Shaping a minibinder for a Salix zinc-binding domain protein

The starting design is an 83-residue minibinder with two helices and two strands. It meets its target, a reverse transcriptase zinc-binding domain-containing protein from Salix, mainly through its second strand and second helix.

Starting design: SRARLLARIRALAARLERLMNAHSVGPEPAKRVQLIESGGFVQPIFEFNDKVDLIIDDPADEEEILRTADELHDTIDAYNAAR

Target: MHLCWFKFHIPRHAFILWLAIKGRLRTMDRMYDHEGPRICNLCSLEDETHEHLFFNCRFSHEVWAWLTSKHQTPWPNYRWPDLIQWGAVTYKSKSLFPSLVARLTLAASVYCIWMERNQRVFKATYRSARRTAEEAHEVLRTYLLGLNIPEAIQDNWFVP

Here is the predicted structure of the unmutated complex.
């Protein structure tokens, strides 16, 4: 699974993405008796399902769109199964910096959306979609700075 | 039985947590796997942060973590279905 496990992946991001790709994330539609609406805690507009969270929800789409635009990663507007298949074909080369950035962006997007959903569900704390996206970007920026990759420096990746 | 399944869930969660902590950098031990039990259902929560990171250098250790996580989720599915 080269979308999850590649040189320079962030292990906690890769683990959550791996669960998402395997359909193992416990969205509301899967965890309770279905005795009522399973309203998404990110948008409060639609039921929470896996395809809603990644990336059809108004909240999660804003996070995803901001990060992919900020990182200049050309992920298409596909439904999750087609998006994952497209990414697996497109980014099978692990040696190119744009491929690294694209894969890190997917994993970070899934991770930060899932973590915010859990914070809202279990801890009643809330961050905006913009704040969620900016914090995920800062994690990736700081991580890439630590790797000392010349392409990241030359491409102004480290601009706040 | 549901009681046997729940005991196994708890054992697998504890094992997964120990495996993750054995391959971590930062102040330890950290609580990484939390089980939420509500309404006859179980949901796992995995907690990570920037100060405690998971580092896996050996493919065998990665495989063991992933296998344990798969078994945990399978056992949770069986428990929740048996409600």
């Amino acid at each position: 699974m080269h979308l999850c496990w590649f040189k320079f992946h962030i292990p906690r991001h890769a683990f959550i993405l791996w669960l998402a790709i395997k359909g193992r994330l416990r969205t509301m539609d899967r965890m309770y008796d279905h005795e009522g609406p399973r309203i998404c805690n990110l948008c409060s507009l639609e039921d929470e399902t896996h395809e809603h969270l990644f990336f059809n929800c108004r909240f999660s789409h804003e996070v995803w769109a901001w990060l992919t635009s900020k990182h200049q990663t050309p992920w298409p507007n596909y439904r999750w199964p087609d998006l994952i298949q497209w990414g697996a074909v497109t980014y099978k080369s692990k040696s190119l910096f744009p491929s690294l950035v694209a894969r890190l962006t997917l994993a970070a997007s899934v991770y930060c959306i899932w973590m915010e959903r859990n914070q809202r569900v279990f801890k009643a704390t809330y961050r905006s979609a913009r704040r969620t996206a900016e914090e995920a970007h800062e994690v990736l920026r700081t991580y890439l700075l630590g790797l000392n990759i010349p392409e990241a420096i030359q491409d102004n990746w480290f601009v706040p | 039985s549901r009681a046997r399944l729940l005991a196994r869930i708890r054992a697998l969660a504890a094992r997964l947590e120990r495996l993750m902590n054995a391959h971590s950098v930062g102040p330890e031990p950290a609580k990484r796997v939390q089980l939420i039990e509500s309404g006859g259902f179980v949901q796992p929560i995995f907690e990570f942060n920037d100060k405690v990171d998971l580092i896996i250098d050996d493919p065998a250790d990665e495989e063991e973590i992933l296998r344990t996580a798969d078994e945990l989720h399978d056992t949770i599915d069986a428990y929740n279905a048996a409600r």

Binder residues M20, F46, F48, L66 and A69 gather around target F15, while the binder's aspartates pair with target R12, K22, R24 and R26. All structures and outcomes here come from computation, not experiment. Each mutant alters the parent, meaning the best binder so far.

1. What happens with F48G, L66I and I76E? F48 lies against target R12, F15 and Y111, L66 against target W5, F15 and W18, and I76 grazes target R26. Predicted affinity falls sharply, and no reliable pose emerges. Glycine may leave a cavity and loosen the strand, but the three effects cannot be separated.

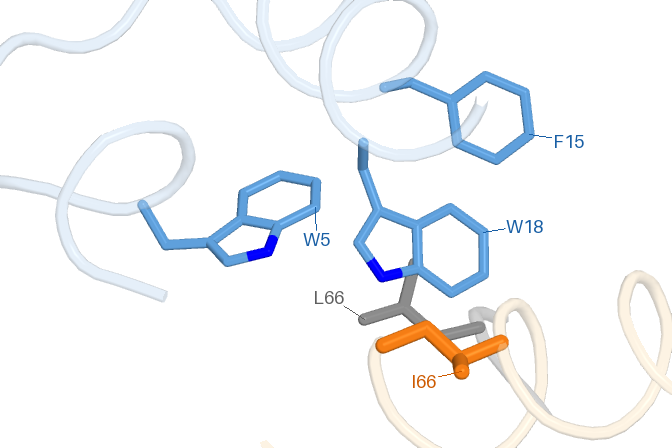
L66I overlaid on the parent's pose, with the old side chain gray, the new one orange and target W5, F15 and W18 blue. These views use one predicted model apiece and draw its polar contacts as dashes; the discussion ignores those that don't recur across predictions.

2. What does I45Q do, where the second strand touches target F122? It is predicted to weaken binding, and the binder's placement becomes uncertain. A polar amide probably suits that aromatic ring less well than isoleucine, which also favors strands.

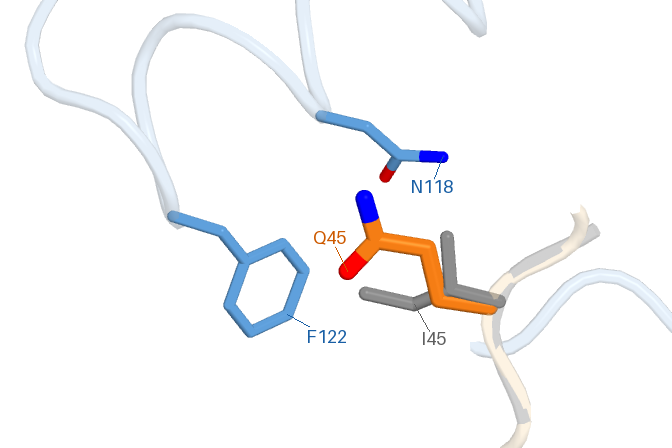
I45Q overlaid on the parent's pose, beside target N118 and F122.

3. How does Q43I fare, given that Q43 rests against target R26, M31 and F122? Predicted affinity drops steeply, leaving no dependable pose. A branched, wholly nonpolar side chain may fit poorly beside the arginine.

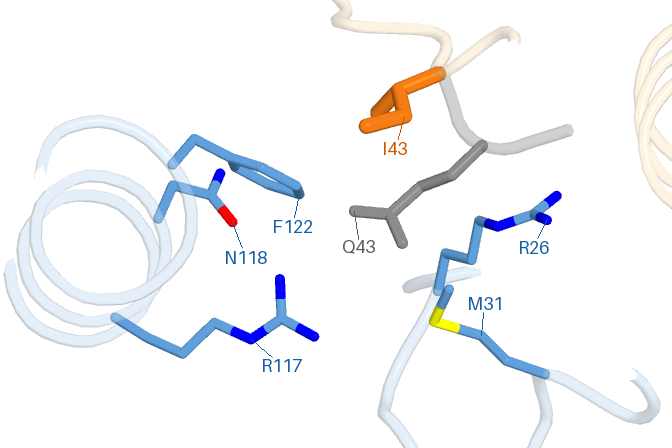
Q43I with target R26, M31, R117, N118 and F122.

4. What follows from D74Y, which replaces a salt-bridge partner of target R24? Predicted affinity falls. The complex is too uncertain to read new contacts from, but losing a negative charge beside arginine is a likely cause.

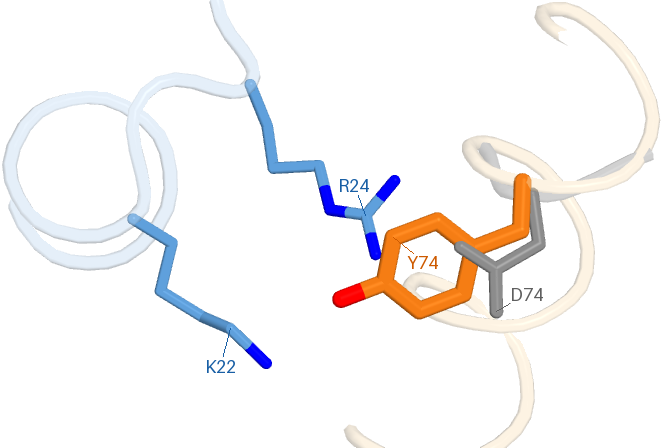
D74Y overlaid on the parent's pose, near target K22 and R24.

5. What of S38Y, F46M and N49E together? F46 sits on target F15 and L19, while S38 and N49 make no lasting contact. The set is predicted to weaken binding greatly, with no clear docking position. Flexible methionine may be a poor substitute for the flat ring, though the other mutations could contribute.

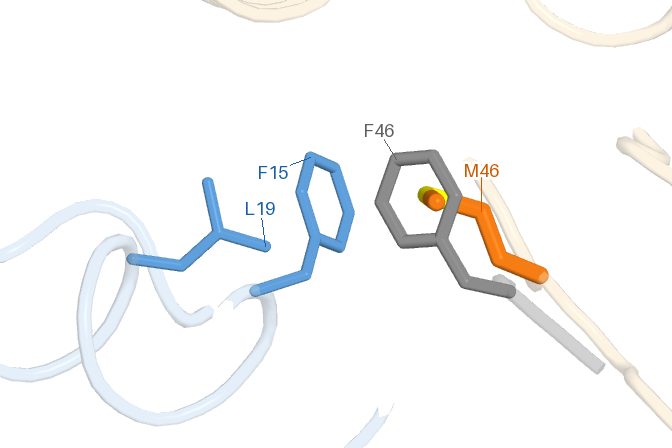
F46M overlaid on the parent's pose, with target F15 and L19.

6. How does L66Y play out, where leucine meets target W5, F15 and W18? Predicted affinity rises sharply, and this mutant becomes the parent. Tyrosine keeps those contacts and adds hydrogen bonds to target W5 and the backbone of target F15. Its ring probably fills this aromatic pocket better while its hydroxyl anchors it. Elsewhere, binder F48 reaches target M115, binder D50 hydrogen-bonds to target Y111, and binder E62 leaves target W5 to hydrogen-bond with target H9. Binder R83 loses its salt bridge to target D33.

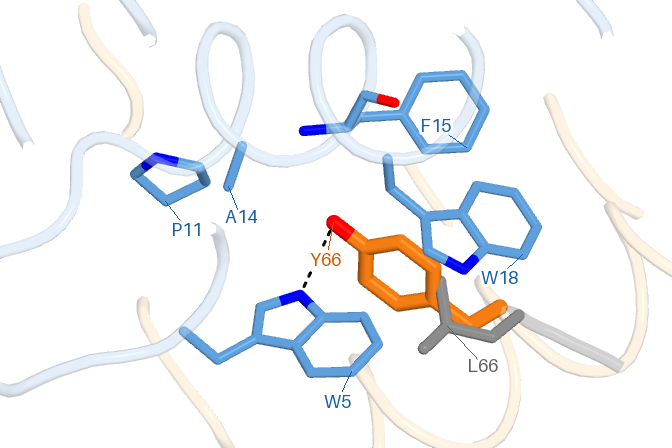
L66Y among target W5, P11, A14, F15 and W18.

7. What do P27G, F41Y and Q43E bring? P27 has no regular partner, F41 touches target Y32 and D33, and Q43 touches target R26. Predicted affinity hardly moves, so the parent stays. Y41 keeps the same neighbors, E43 lies against target R26 and M31, and binder H73 loses target L19. The new charge forms no salt bridge, which may be why no benefit appears.

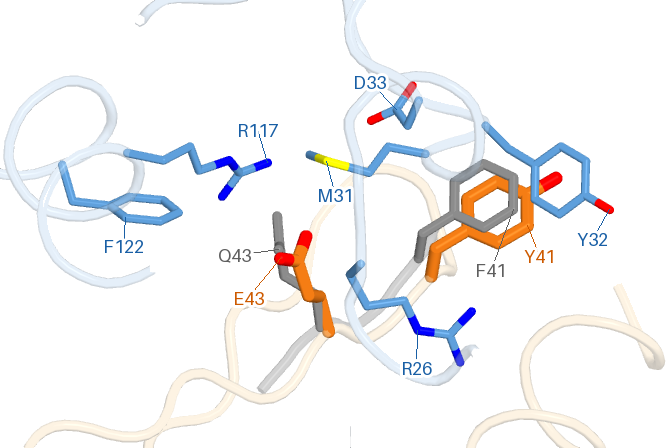
Q43E and F41Y with target R26, M31, Y32 and D33.

8. And F41Y with Q43Y and E62L? F41 again starts on target Y32 and D33 and Q43 on target R26, while E62 hydrogen-bonds to target H9. Predicted binding is about the same, and the mutations are not kept. Y41 holds both contacts, Y43 meets target R26 and M31, L62 moves to target W5, and binder I55 reaches target Y143. Added packing may offset the lost hydrogen bond.

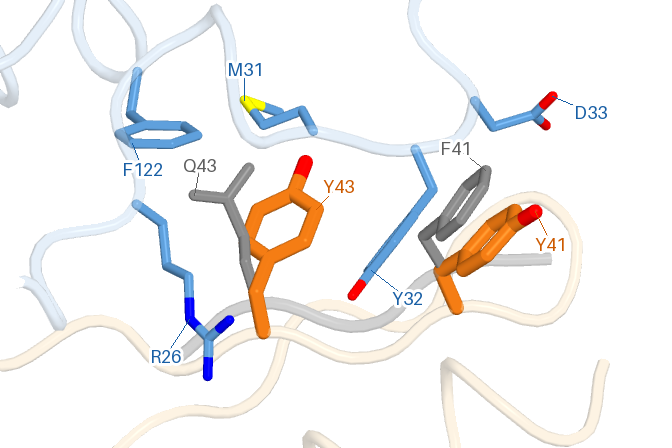
Q43Y and F41Y beside target R26, M31, Y32, D33 and F122.

9. What comes of F46N, D57A and Y66T? F46 covers target F15 and L19, D57 brushes target H9, and Y66 is hydrogen-bonded within the pocket of target W5, F15 and W18. There is a large fall in predicted affinity, and no trustworthy pose. Exchanging two rings for small polar groups probably strips away much of the hydrophobic contact.

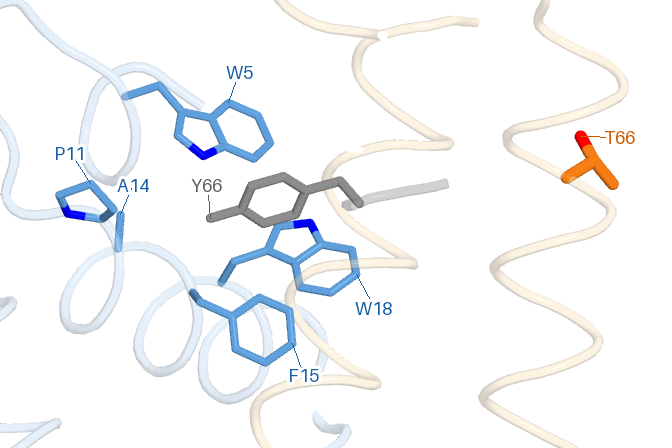
Y66T overlaid on the parent's pose, among target W5, F15 and W18.

10. How do K31F, F41Y and D70E act together? K31 has no consistent contact, F41 touches target Y32 and D33, and D70 rests on target W18 while pairing with target K22 and R24. They are predicted to strengthen binding, and all three pass into the new parent. Binder F31 joins the cluster on target F15, Y41 keeps only target Y32, and E70 retains target W18 and K22 but loses R24. Binder F48 trades target M115 for F15, and binder I56 gains target P11. Fuller burial of target F15 is a plausible reason, though no single mutation can be credited.

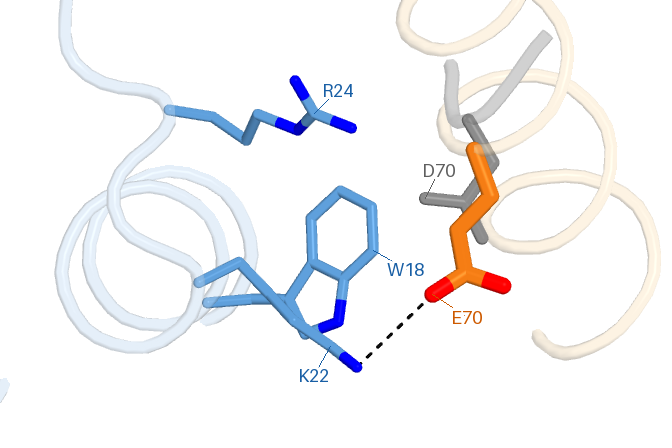
D70E with target W18, K22 and R24.

11. What does the reversal E70D do, with glutamate touching target W18 and pairing with target K22? Predicted affinity holds steady, and the parent keeps E70. Aspartate makes both contacts and regains target R24, which binder D77 loses. Either acid seems to serve, suggesting that the previous gain comes from K31F, F41Y or both.

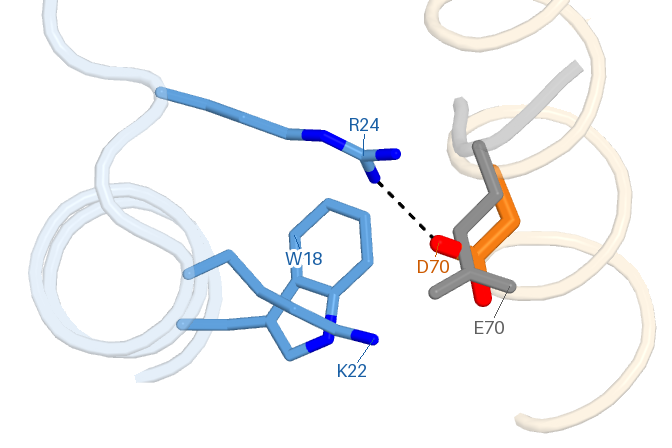
E70D with target W18, K22 and R24.

12. What is the effect of Q43E, E47D and E62I? Q43 lies along target R26 and M31, E47 has no stable contact, and E62 hydrogen-bonds to target H9. Predicted binding is essentially unchanged, so the parent stands. E43 only skims its two neighbors, D47 remains unengaged, and I62 settles on target W5. Position 62 appears able to use either a polar or a hydrophobic contact.

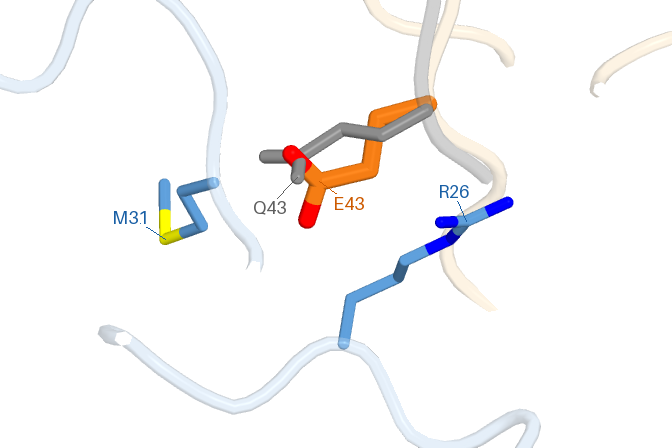
Q43E next to target R26 and M31.

13. Where do Y41L, Y66W and A69I lead? Y41 touches target Y32, Y66 occupies the pocket of target W5, F15 and W18, and A69 sits against the last two. Predicted affinity falls a long way, and the binder shifts. W66 now meets target W18 and K22 without tyrosine's hydrogen bonds, I69 adds target L19, and L41 scarcely reaches target Y32. Binder Q43 loses target R26, and binder F48 loses target I16 and Y111. Two enlarged neighbors on the helix may push the interface out of alignment.

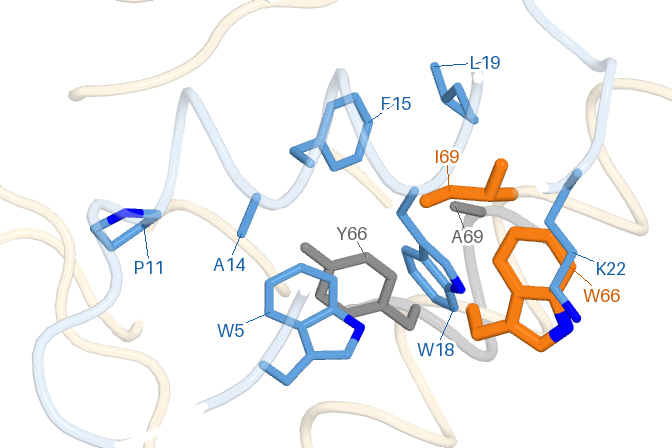
Y66W and A69I among target W5, F15, W18, L19 and K22.

14. What does N80L do, where the second helix meets target Y32? Predicted affinity stays level, and asparagine is retained. Leucine touches the same ring, and the backbones of binder N49 and V52 gain hydrogen bonds to target R12. The contacts do not explain why these additions bring no gain.

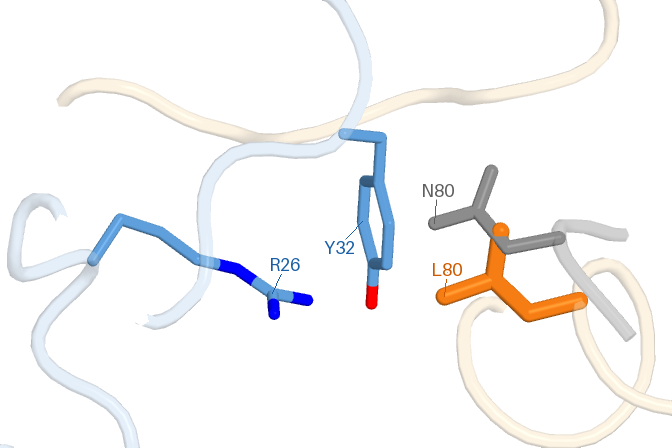
N80L near target R26 and Y32.

15. How do I56F, E62H and Y66H fare? I56 touches target P11, E62 hydrogen-bonds to target H9, and Y66 engages target W5, F15 and W18. Predicted affinity changes little, leaving the parent in place. All three new rings lie against target W5, and H66 keeps the hydrogen bond to it and the contact with target W18, but loses target F15. Among other adjustments, binder I65 picks up target F15. Histidine may preserve enough of tyrosine's role for its neighbors to make up the rest.

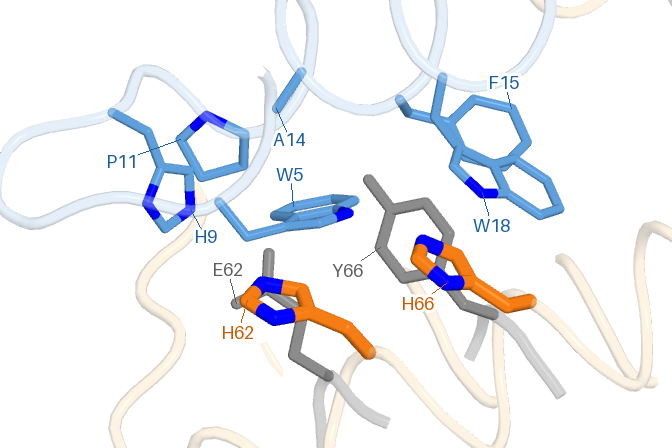
Y66H and E62H with target W5, H9, F15 and W18.

16. What results from L16F, Y41F and F46L? L16 lightly contacts target F15, Y41 meets target Y32, and F46 rests on target F15 and L19. The combination is predicted to weaken binding severely, and no credible pose is found. Earlier parents tolerate F41, so suspicion falls on losing the ring at 46 or crowding at 16.

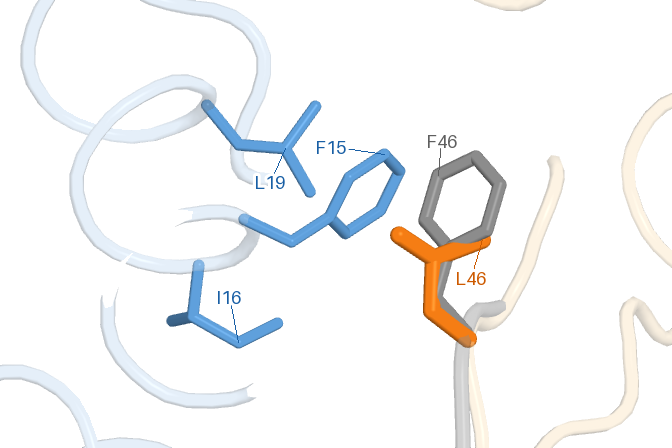
F46L overlaid on the parent's pose, with target F15, I16 and L19.

The best design is mutant 10, which carries K31F, F41Y, L66Y and D70E and has far higher predicted affinity than the starting design.

Final design: SRARLLARIRALAARLERLMNAHSVGPEPAFRVQLIESGGYVQPIFEFNDKVDLIIDDPADEEEIYRTAEELHDTIDAYNAAR

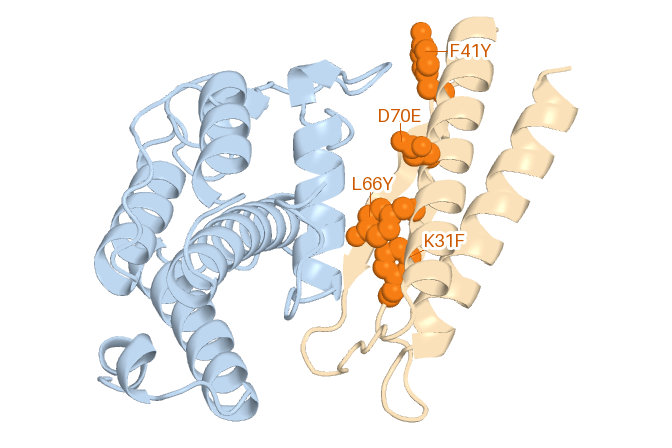
The final complex, with the target pale blue, the binder pale orange and side chains that differ from the start as orange spheres.

The predictions favor a binder that surrounds target F15 with hydrophobic side chains: M20, phenylalanines at 31, 46 and 48, and a small A69. The clearest single gain is tyrosine at binder position 66, which combines aromatic packing with hydrogen bonds among target W5, F15 and W18. Histidine there is tolerated alongside other mutations.

Around this core, the predictions favor isoleucine at 45 against target F122, and acids at 50, 70, 74 and 77 facing target R12, K22 and R24. Binder positions 62 and 80 are permissive, 41 takes phenylalanine or tyrosine, and 43 accepts side chains with a polar tip.

The single mutations to avoid are Q43I, I45Q and D74Y. Replacing binder F46 or F48, or enlarging Y66 and A69 together, also goes with large predicted losses, although that evidence comes only from combined mutations.